User: My target is the TITAN-like protein from Lamiales, possibly just one domain: MADQFQKKRPNPNNNKNAKKKNSEQHEFEFCQVCKLNHNKGRRHIYFPSHKNSLSSLLMRFQSKLSDVKFFVKTPIILRPEHADRSCLWCIFCDCDILELDSTFACGNAIRHLASEEHWKRVKGFMWKHGGEKDRVDSFRISEADFAKVNFELRS

My starting design is a 63-residue minibinder: SLVEFLMREYGLSPREAAEAVVEIRAQGWDREDREAYRRARRRGERGLTPEEQEEEEERERRR

Predicted starting complex, target first:
Amino acid sequence: MADQFQKKRPNPNNNKNAKKKNSEQHEFEFCQVCKLNHNKGRRHIYFPSHKNSLSSLLMRFQSKLSDVKFFVKTPIILRPEHADRSCLWCIFCDCDILELDSTFACGNAIRHLASEEHWKRVKGFMWKHGGEKDRVDSFRISEADFAKVNFELRS
Amino acid sequence: SLVEFLMREYGLSPREAAEAVVEIRAQGWDREDREAYRRARRRGERGLTPEEQEEEEERERRR
Repeated sequence: MADQFQKKRPNPNNNKNAKKKNSEQHEFEFCQVCKLNHNKGRRHIYFPSHKNSLSSLLMRFQSKLSDVKFFVKTPIILRPEHADRSCLWCIFCDCDILELDSTFACGNAIRHLASEEHWKRVKGFMWKHGGEKDRVDSFRISEADFAKVNFELRS
Repeated sequence: SLVEFLMREYGLSPREAAEAVVEIRAQGWDREDREAYRRARRRGERGLTPEEQEEEEERERRR
């Protein structure tokens, strides 16, 4: 396997000769919640700093979701001058949901948040980061609510 | 929620509040979170240690 050379190479006491040591068996990996690299493997999700970051991230997403859910109840025609600026970032899917071709405010966001793909991503995210599994539905839009939006759009 | 806040504090109708939310939250609603996350992810992909990430964040804050 090709190695890398950087000016700042790893300390020789890491990884190279410590194949049997617990603390040195884990490669550095990026944590989406903490936004940092760590080498603690699964243990990382039990750190207080991780738990606090997760709580904050989920709370901010719930705030966004609450506003989007208002548009489920109250359809608003999206004015053209707002369409190219309207974007929802879904951290669970790591995607930007744009409204460039939407008739209604948050139309594409609602569709995404109700989708099976988003639901699966929320489930995987909660499992990976130690979130509560019974809260998965708190980060999505139900199929019943989505059906309500579609029905109103046809009326 | 921001919609309920606007209705309560500014006396807006539900439709007025929703339109204001569109204007207030477009691009900027989660832009800072999104950009901060993506900068951190790019640093992580470069294999930076936590210390190196802190140093880079300090430099970027000065721009």

How does it sit?

Advisor: The binder's N-terminus and second helix lie against target D67, F70, F71 and I76. Its third helix crosses target W89 and F30, with salt bridges to R60, K64, D94 and D96, and its fourth reaches target L36 and N37. Every structure here is modelled, and every verdict on binding is a prediction from those models, not a measurement.

User: With that as the baseline, what do binder mutations A40→Y and P50→Y do?

Advisor: The mutant ranks worse. A40 lay against target F30 and K35, and P50 against target F28. With the tyrosines, no reliable pose emerges, so contacts cannot explain the loss.

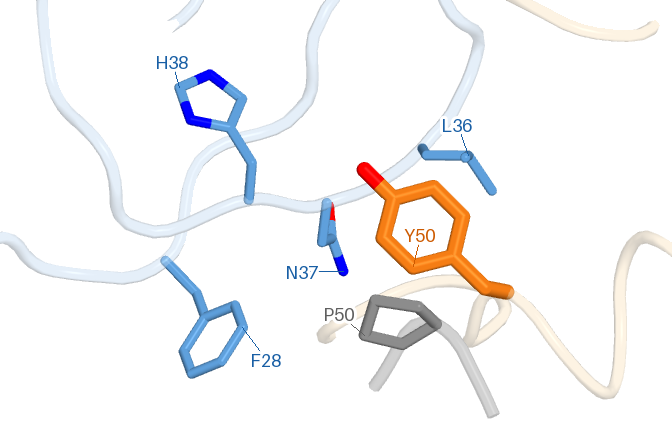
P50→Y overlaid on the earlier pose near target F28 and L36, with the old side chain gray, the new orange and target residues blue. Only one of the repeated predictions is pictured each time, with dashes for its possible hydrogen bonds; the text counts only contacts that most of the models share.

User: What about G44→A and Q53→D?

Advisor: The ranking is essentially unchanged, so the baseline stays. A44 gains contact with target F30 and D53 still touches target L36, but both positions lose hydrogen bonds to target N37. These changes may offset each other.

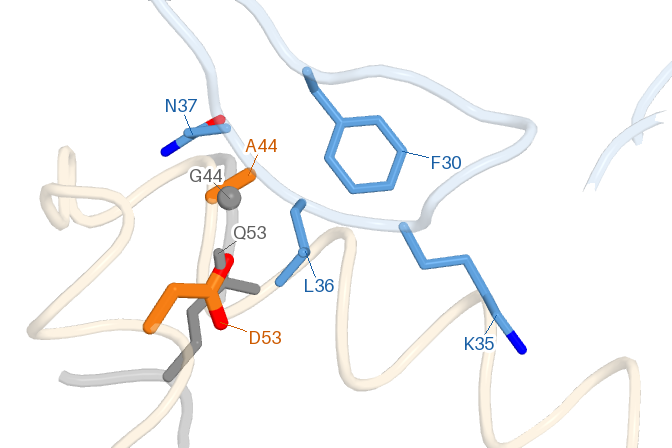
G44→A and Q53→D beside target F30, L36 and N37.

User: And M7→L, V21→L, A36→E and E52→Q?

Advisor: Predicted affinity is higher, and all four enter the baseline. The longer L21 reaches target D67 as well as F71, while E36 forms a salt bridge with target K35, which alanine only grazed. Position 7 still only brushes the target and 52 has no lasting contact, so 21 and 36 are the likelier contributors.

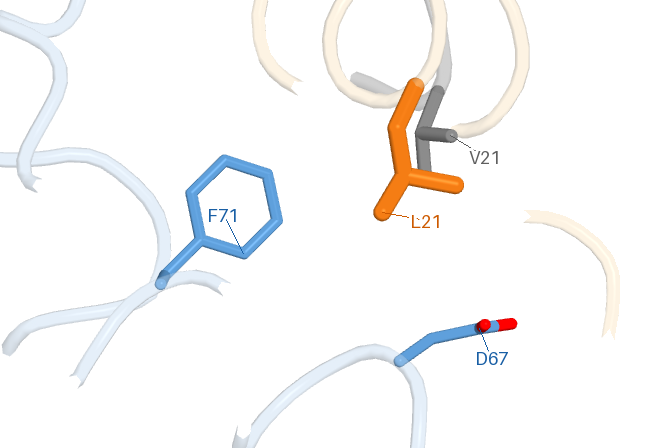
V21→L beside target D67 and F71.

User: How do L21→I, A26→S, D33→F and R38→N fare?

Advisor: They give a predicted loss. I21 drops leucine's contacts, and S26, like alanine, only skims target R85. F33 rests on target R60 and W89 but cannot keep the R60 salt bridge. N38 gives up bridges to target D94 and D96, though binder R41 picks up D94. Several losses could contribute.

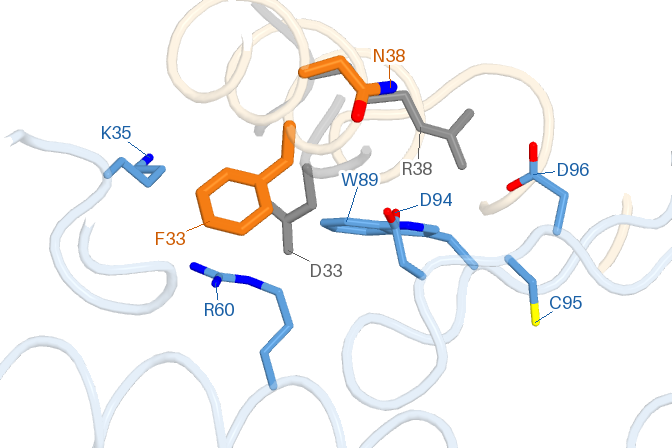
D33→F and R38→N near target R60, W89, D94 and D96.

User: What happens with S1→K and Y37→K?

Advisor: This ranks far worse, with no dependable pose. S1 hydrogen-bonded to target D67, and Y37 nestled among target F30, Q32, K35, W89 and I91. Lysine plausibly suits that partly aromatic pocket poorly, but either mutation could be responsible.

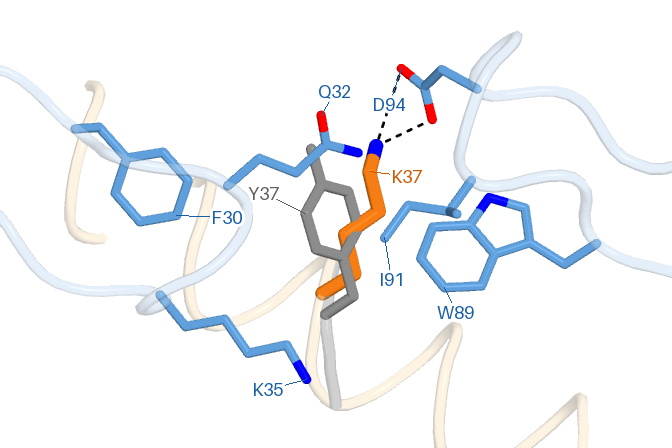
Y37→K among target F30, Q32, K35, W89 and I91.

User: Suppose we make A18→K, E23→Q, R34→K and R38→Q?

Advisor: Predicted affinity is lower. A18 touched target F70, F71 and I76; K18 keeps only F70. Q23 finds target F71 and S86, and K34 preserves arginine's contacts, but Q38 loses its salt bridges. The pose shifts, and the binder's first three residues lose their hydrogen bonds to target D67, perhaps because lysine crowds position 18.

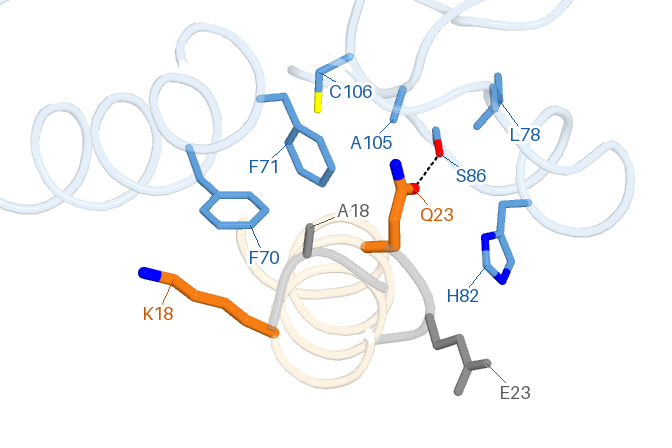
A18→K and E23→Q near target F70, F71 and S86.

User: And V3→Q with A18→I?

Advisor: The pair ranks worse. Q3 lets go of target D67 and F70, I18 also loses F70, and binder S1 and L2 stop bonding to D67. A polar residue at 3 or extra bulk at 18 may unseat this end.

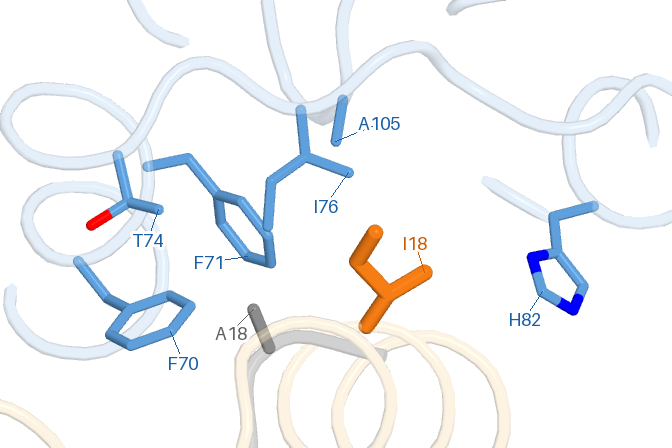
A18→I beside target F70, F71 and I76.

User: What about R25→M and E54→L?

Advisor: They bring a large predicted gain and join the baseline. R25 hardly reached target D67, whereas M25 settles against D67, F71 and C106. E54 had no stable contact, while L54 meets target L36. Both replace a charge with a hydrophobic side chain beside nonpolar surface, which probably outweighs binder R34 losing its bridge to target D96.

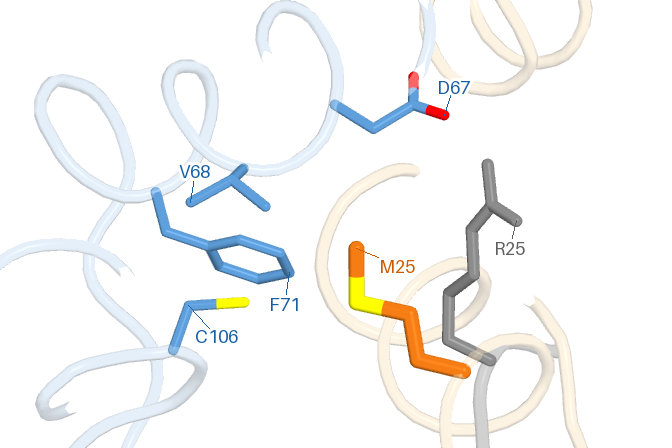
R25→M beside target D67, V68, F71 and C106.

User: How about V22→A and G44→A?

Advisor: The prediction holds about level, and neither is kept. A22 retains target F71 but loses H82. A44 adds target F30 and this time keeps its backbone bond to N37, while binder A40 loses F30. These look like minor trades.

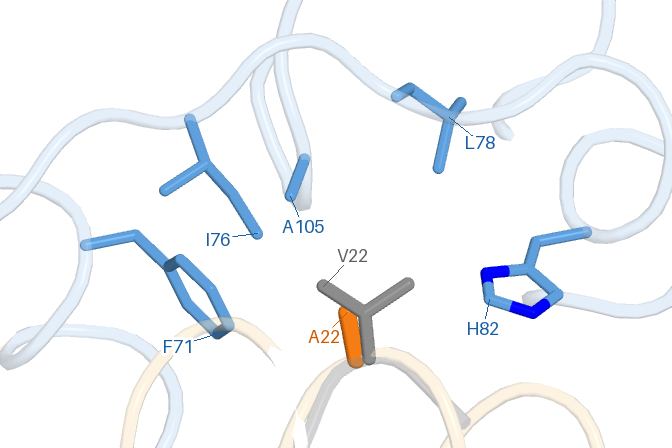
V22→A near target F71, I76 and H82.

User: And S1→R with L21→V?

Advisor: Predicted affinity is much lower. R1 makes backbone hydrogen bonds to target S63 and D67, but V21 keeps F71 without D67, and binder L7 and A17 lose target F70. Like isoleucine earlier, valine branches near the backbone and may lack leucine's reach, though R1 could also matter.

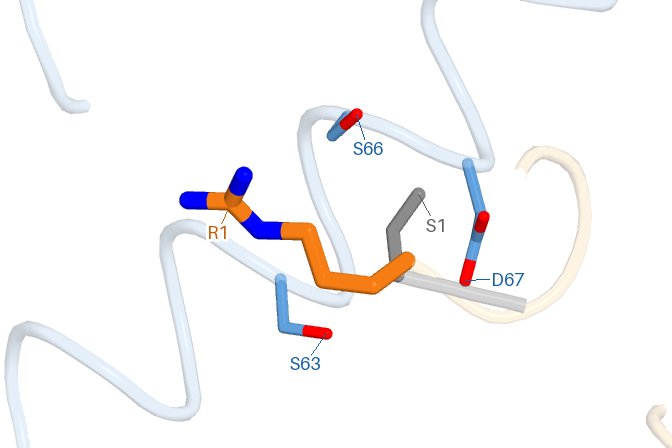
S1→R near target S63, S66 and D67.

User: What do R15→Y and A40→I do?

Advisor: The result is a predicted loss. Both keep their partners, target I76 for Y15 and target F30 and K35 for I40. Elsewhere, binder E36 loses its bridge to target K35 and binder D33 leaves target W89, but other salt bridges form, so the cause is unclear.

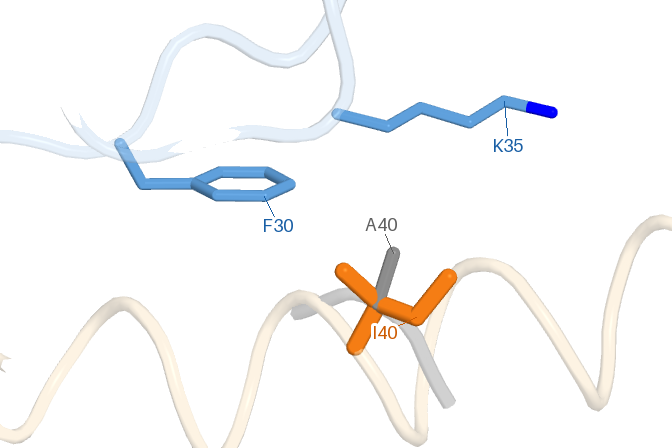
A40→I beside target F30 and K35.

User: What about Y37→F and R38→L?

Advisor: The mutant ranks about the same and is not adopted. F37 keeps tyrosine's contacts, suggesting the ring matters more than the hydroxyl. L38 loses the bridge to target D96, but binder R34 and R41 pair with target D96 and D94, possibly compensating.

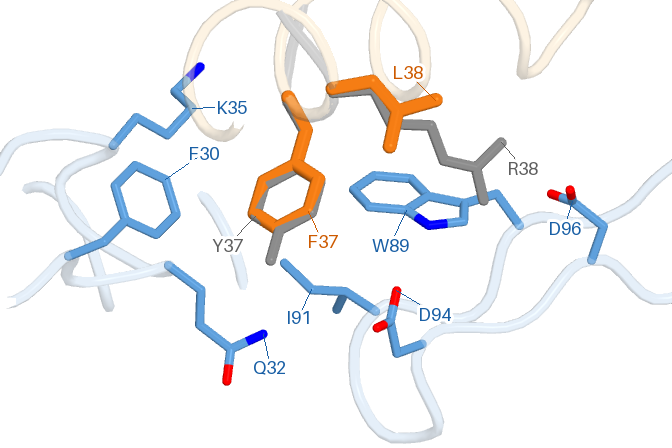
Y37→F and R38→L near target F30, W89, D94 and D96.

User: And R15→Y with D30→I?

Advisor: That is a large predicted loss. Y15 still touches target I76. I30 lies against target C87, L88 and W89, but sacrifices aspartate's salt bridge to K64 and hydrogen bond to the W89 backbone. R15→Y also appeared in a milder loss, which points tentatively to D30's polar contacts.

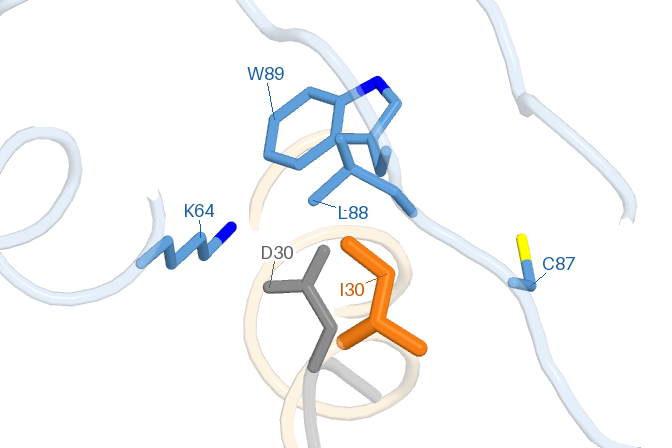
D30→I near target K64, C87, L88 and W89.

User: How do A18→S and E19→Q compare?

Advisor: They make little predicted difference, so the baseline stands. S18 trades contact with target F70 and F71 for a hydrogen bond to the T74 backbone, and Q19 sits more fully on target I76. Serine's small size may explain the tolerance.

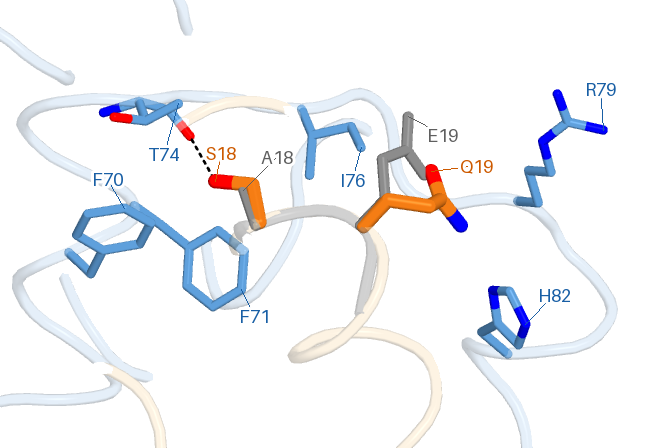
A18→S and E19→Q near target F70, T74 and I76.

User: What about A40→F and Q53→S?

Advisor: This mutant ranks better and becomes the baseline. Position 40 moves from target F30 and K35 to K35 and L36, and binder P50 shifts from target F28 to L36. S53 gives up glutamine's hydrogen bonds to target N37. More hydrophobic cover on L36 may help, but mutants with tyrosine or isoleucine at 40 ranked worse, so bulk alone is no explanation.

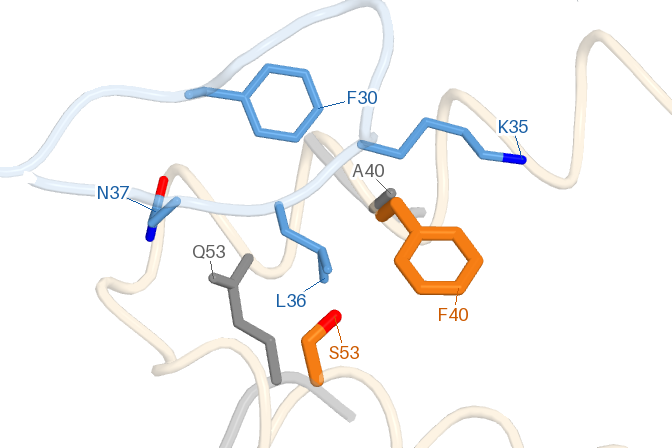
A40→F and Q53→S beside target K35, L36 and N37.

User: And E23→D, A26→E, D33→T and S53→D?

Advisor: Predicted affinity falls sharply. Positions 23 and 26 leave target H82 for R85, where D23 makes a salt bridge. T33 loses the bridge to target R60 and scarcely meets W89, while D53 remains peripheral. The R85 contacts apparently cannot cover the losses.

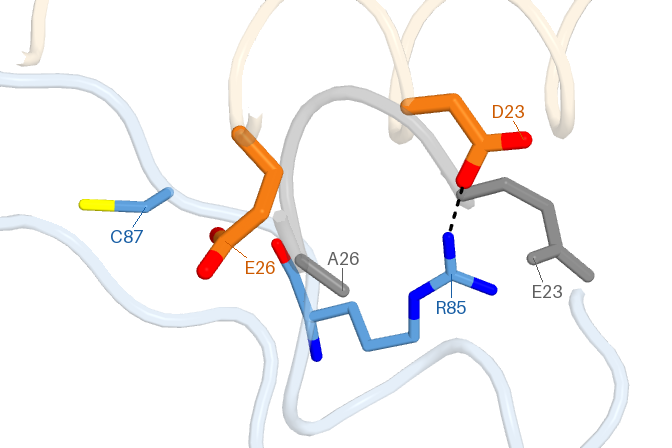
E23→D and A26→E near target R85 and C87, with the old binder overlaid on the new pose.

User: What happens with L2→K, V3→I, A18→V and V22→A?

Advisor: The mutant ranks far worse. K2 and I3 keep their contacts, but V18 loses target T74 and A22 loses target F71 and I76. Binder L7 and A17 also leave target F70. V22→A was tolerated in another pairing, so crowding at 18 is a suspect, though unproven.

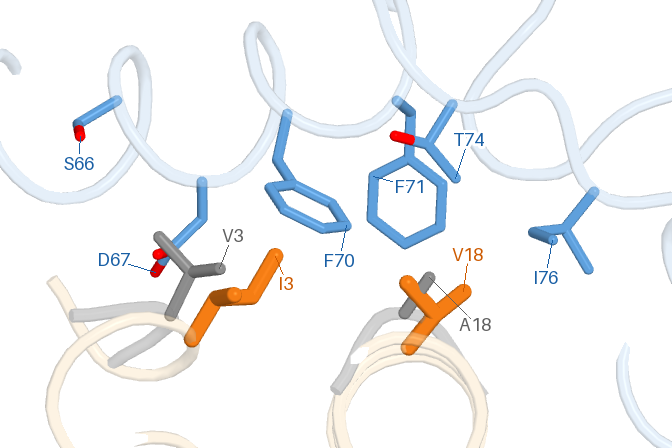
A18→V and V3→I near target D67, F70, F71 and I76.

User: Which design is best overall?

Advisor: The one carrying M7→L, V21→L, R25→M, A36→E, A40→F, E52→Q, Q53→S and E54→L. It ranks far better than the start, with a confidently predicted interface: SLVEFLLREYGLSPREAAEALVEIMAQGWDREDREEYRRFRRRGERGLTPEQSLEEEERERRR

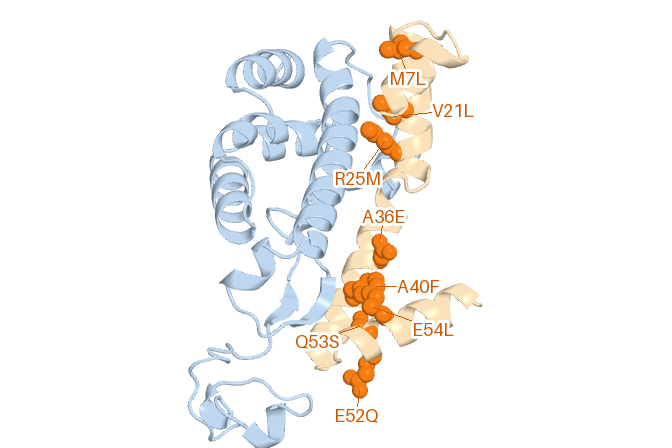
The final complex, with the target pale blue, the binder pale orange and changed side chains as orange spheres.

User: So what does this target want from a binder?

Advisor: The predictions favor hydrophobic cover on two patches: binder L21 and M25 by target F71, and F40 and L54 by target L36. Between them, they favor an aromatic ring at binder 37 and the acids D30, D33 and E36 facing target K64, R60 and K35. Binder 18 does best small, as alanine or serine, with the N-terminal backbone bonded to target D67. Binder R38 looks replaceable when neighboring arginines take over.

They disfavor larger residues at binder 18, valine or isoleucine at 21, long basic residues at 1, tyrosine at 15, and removing the acids at 30 or 33. Because mutations always came in groups, each single-position preference remains an inference.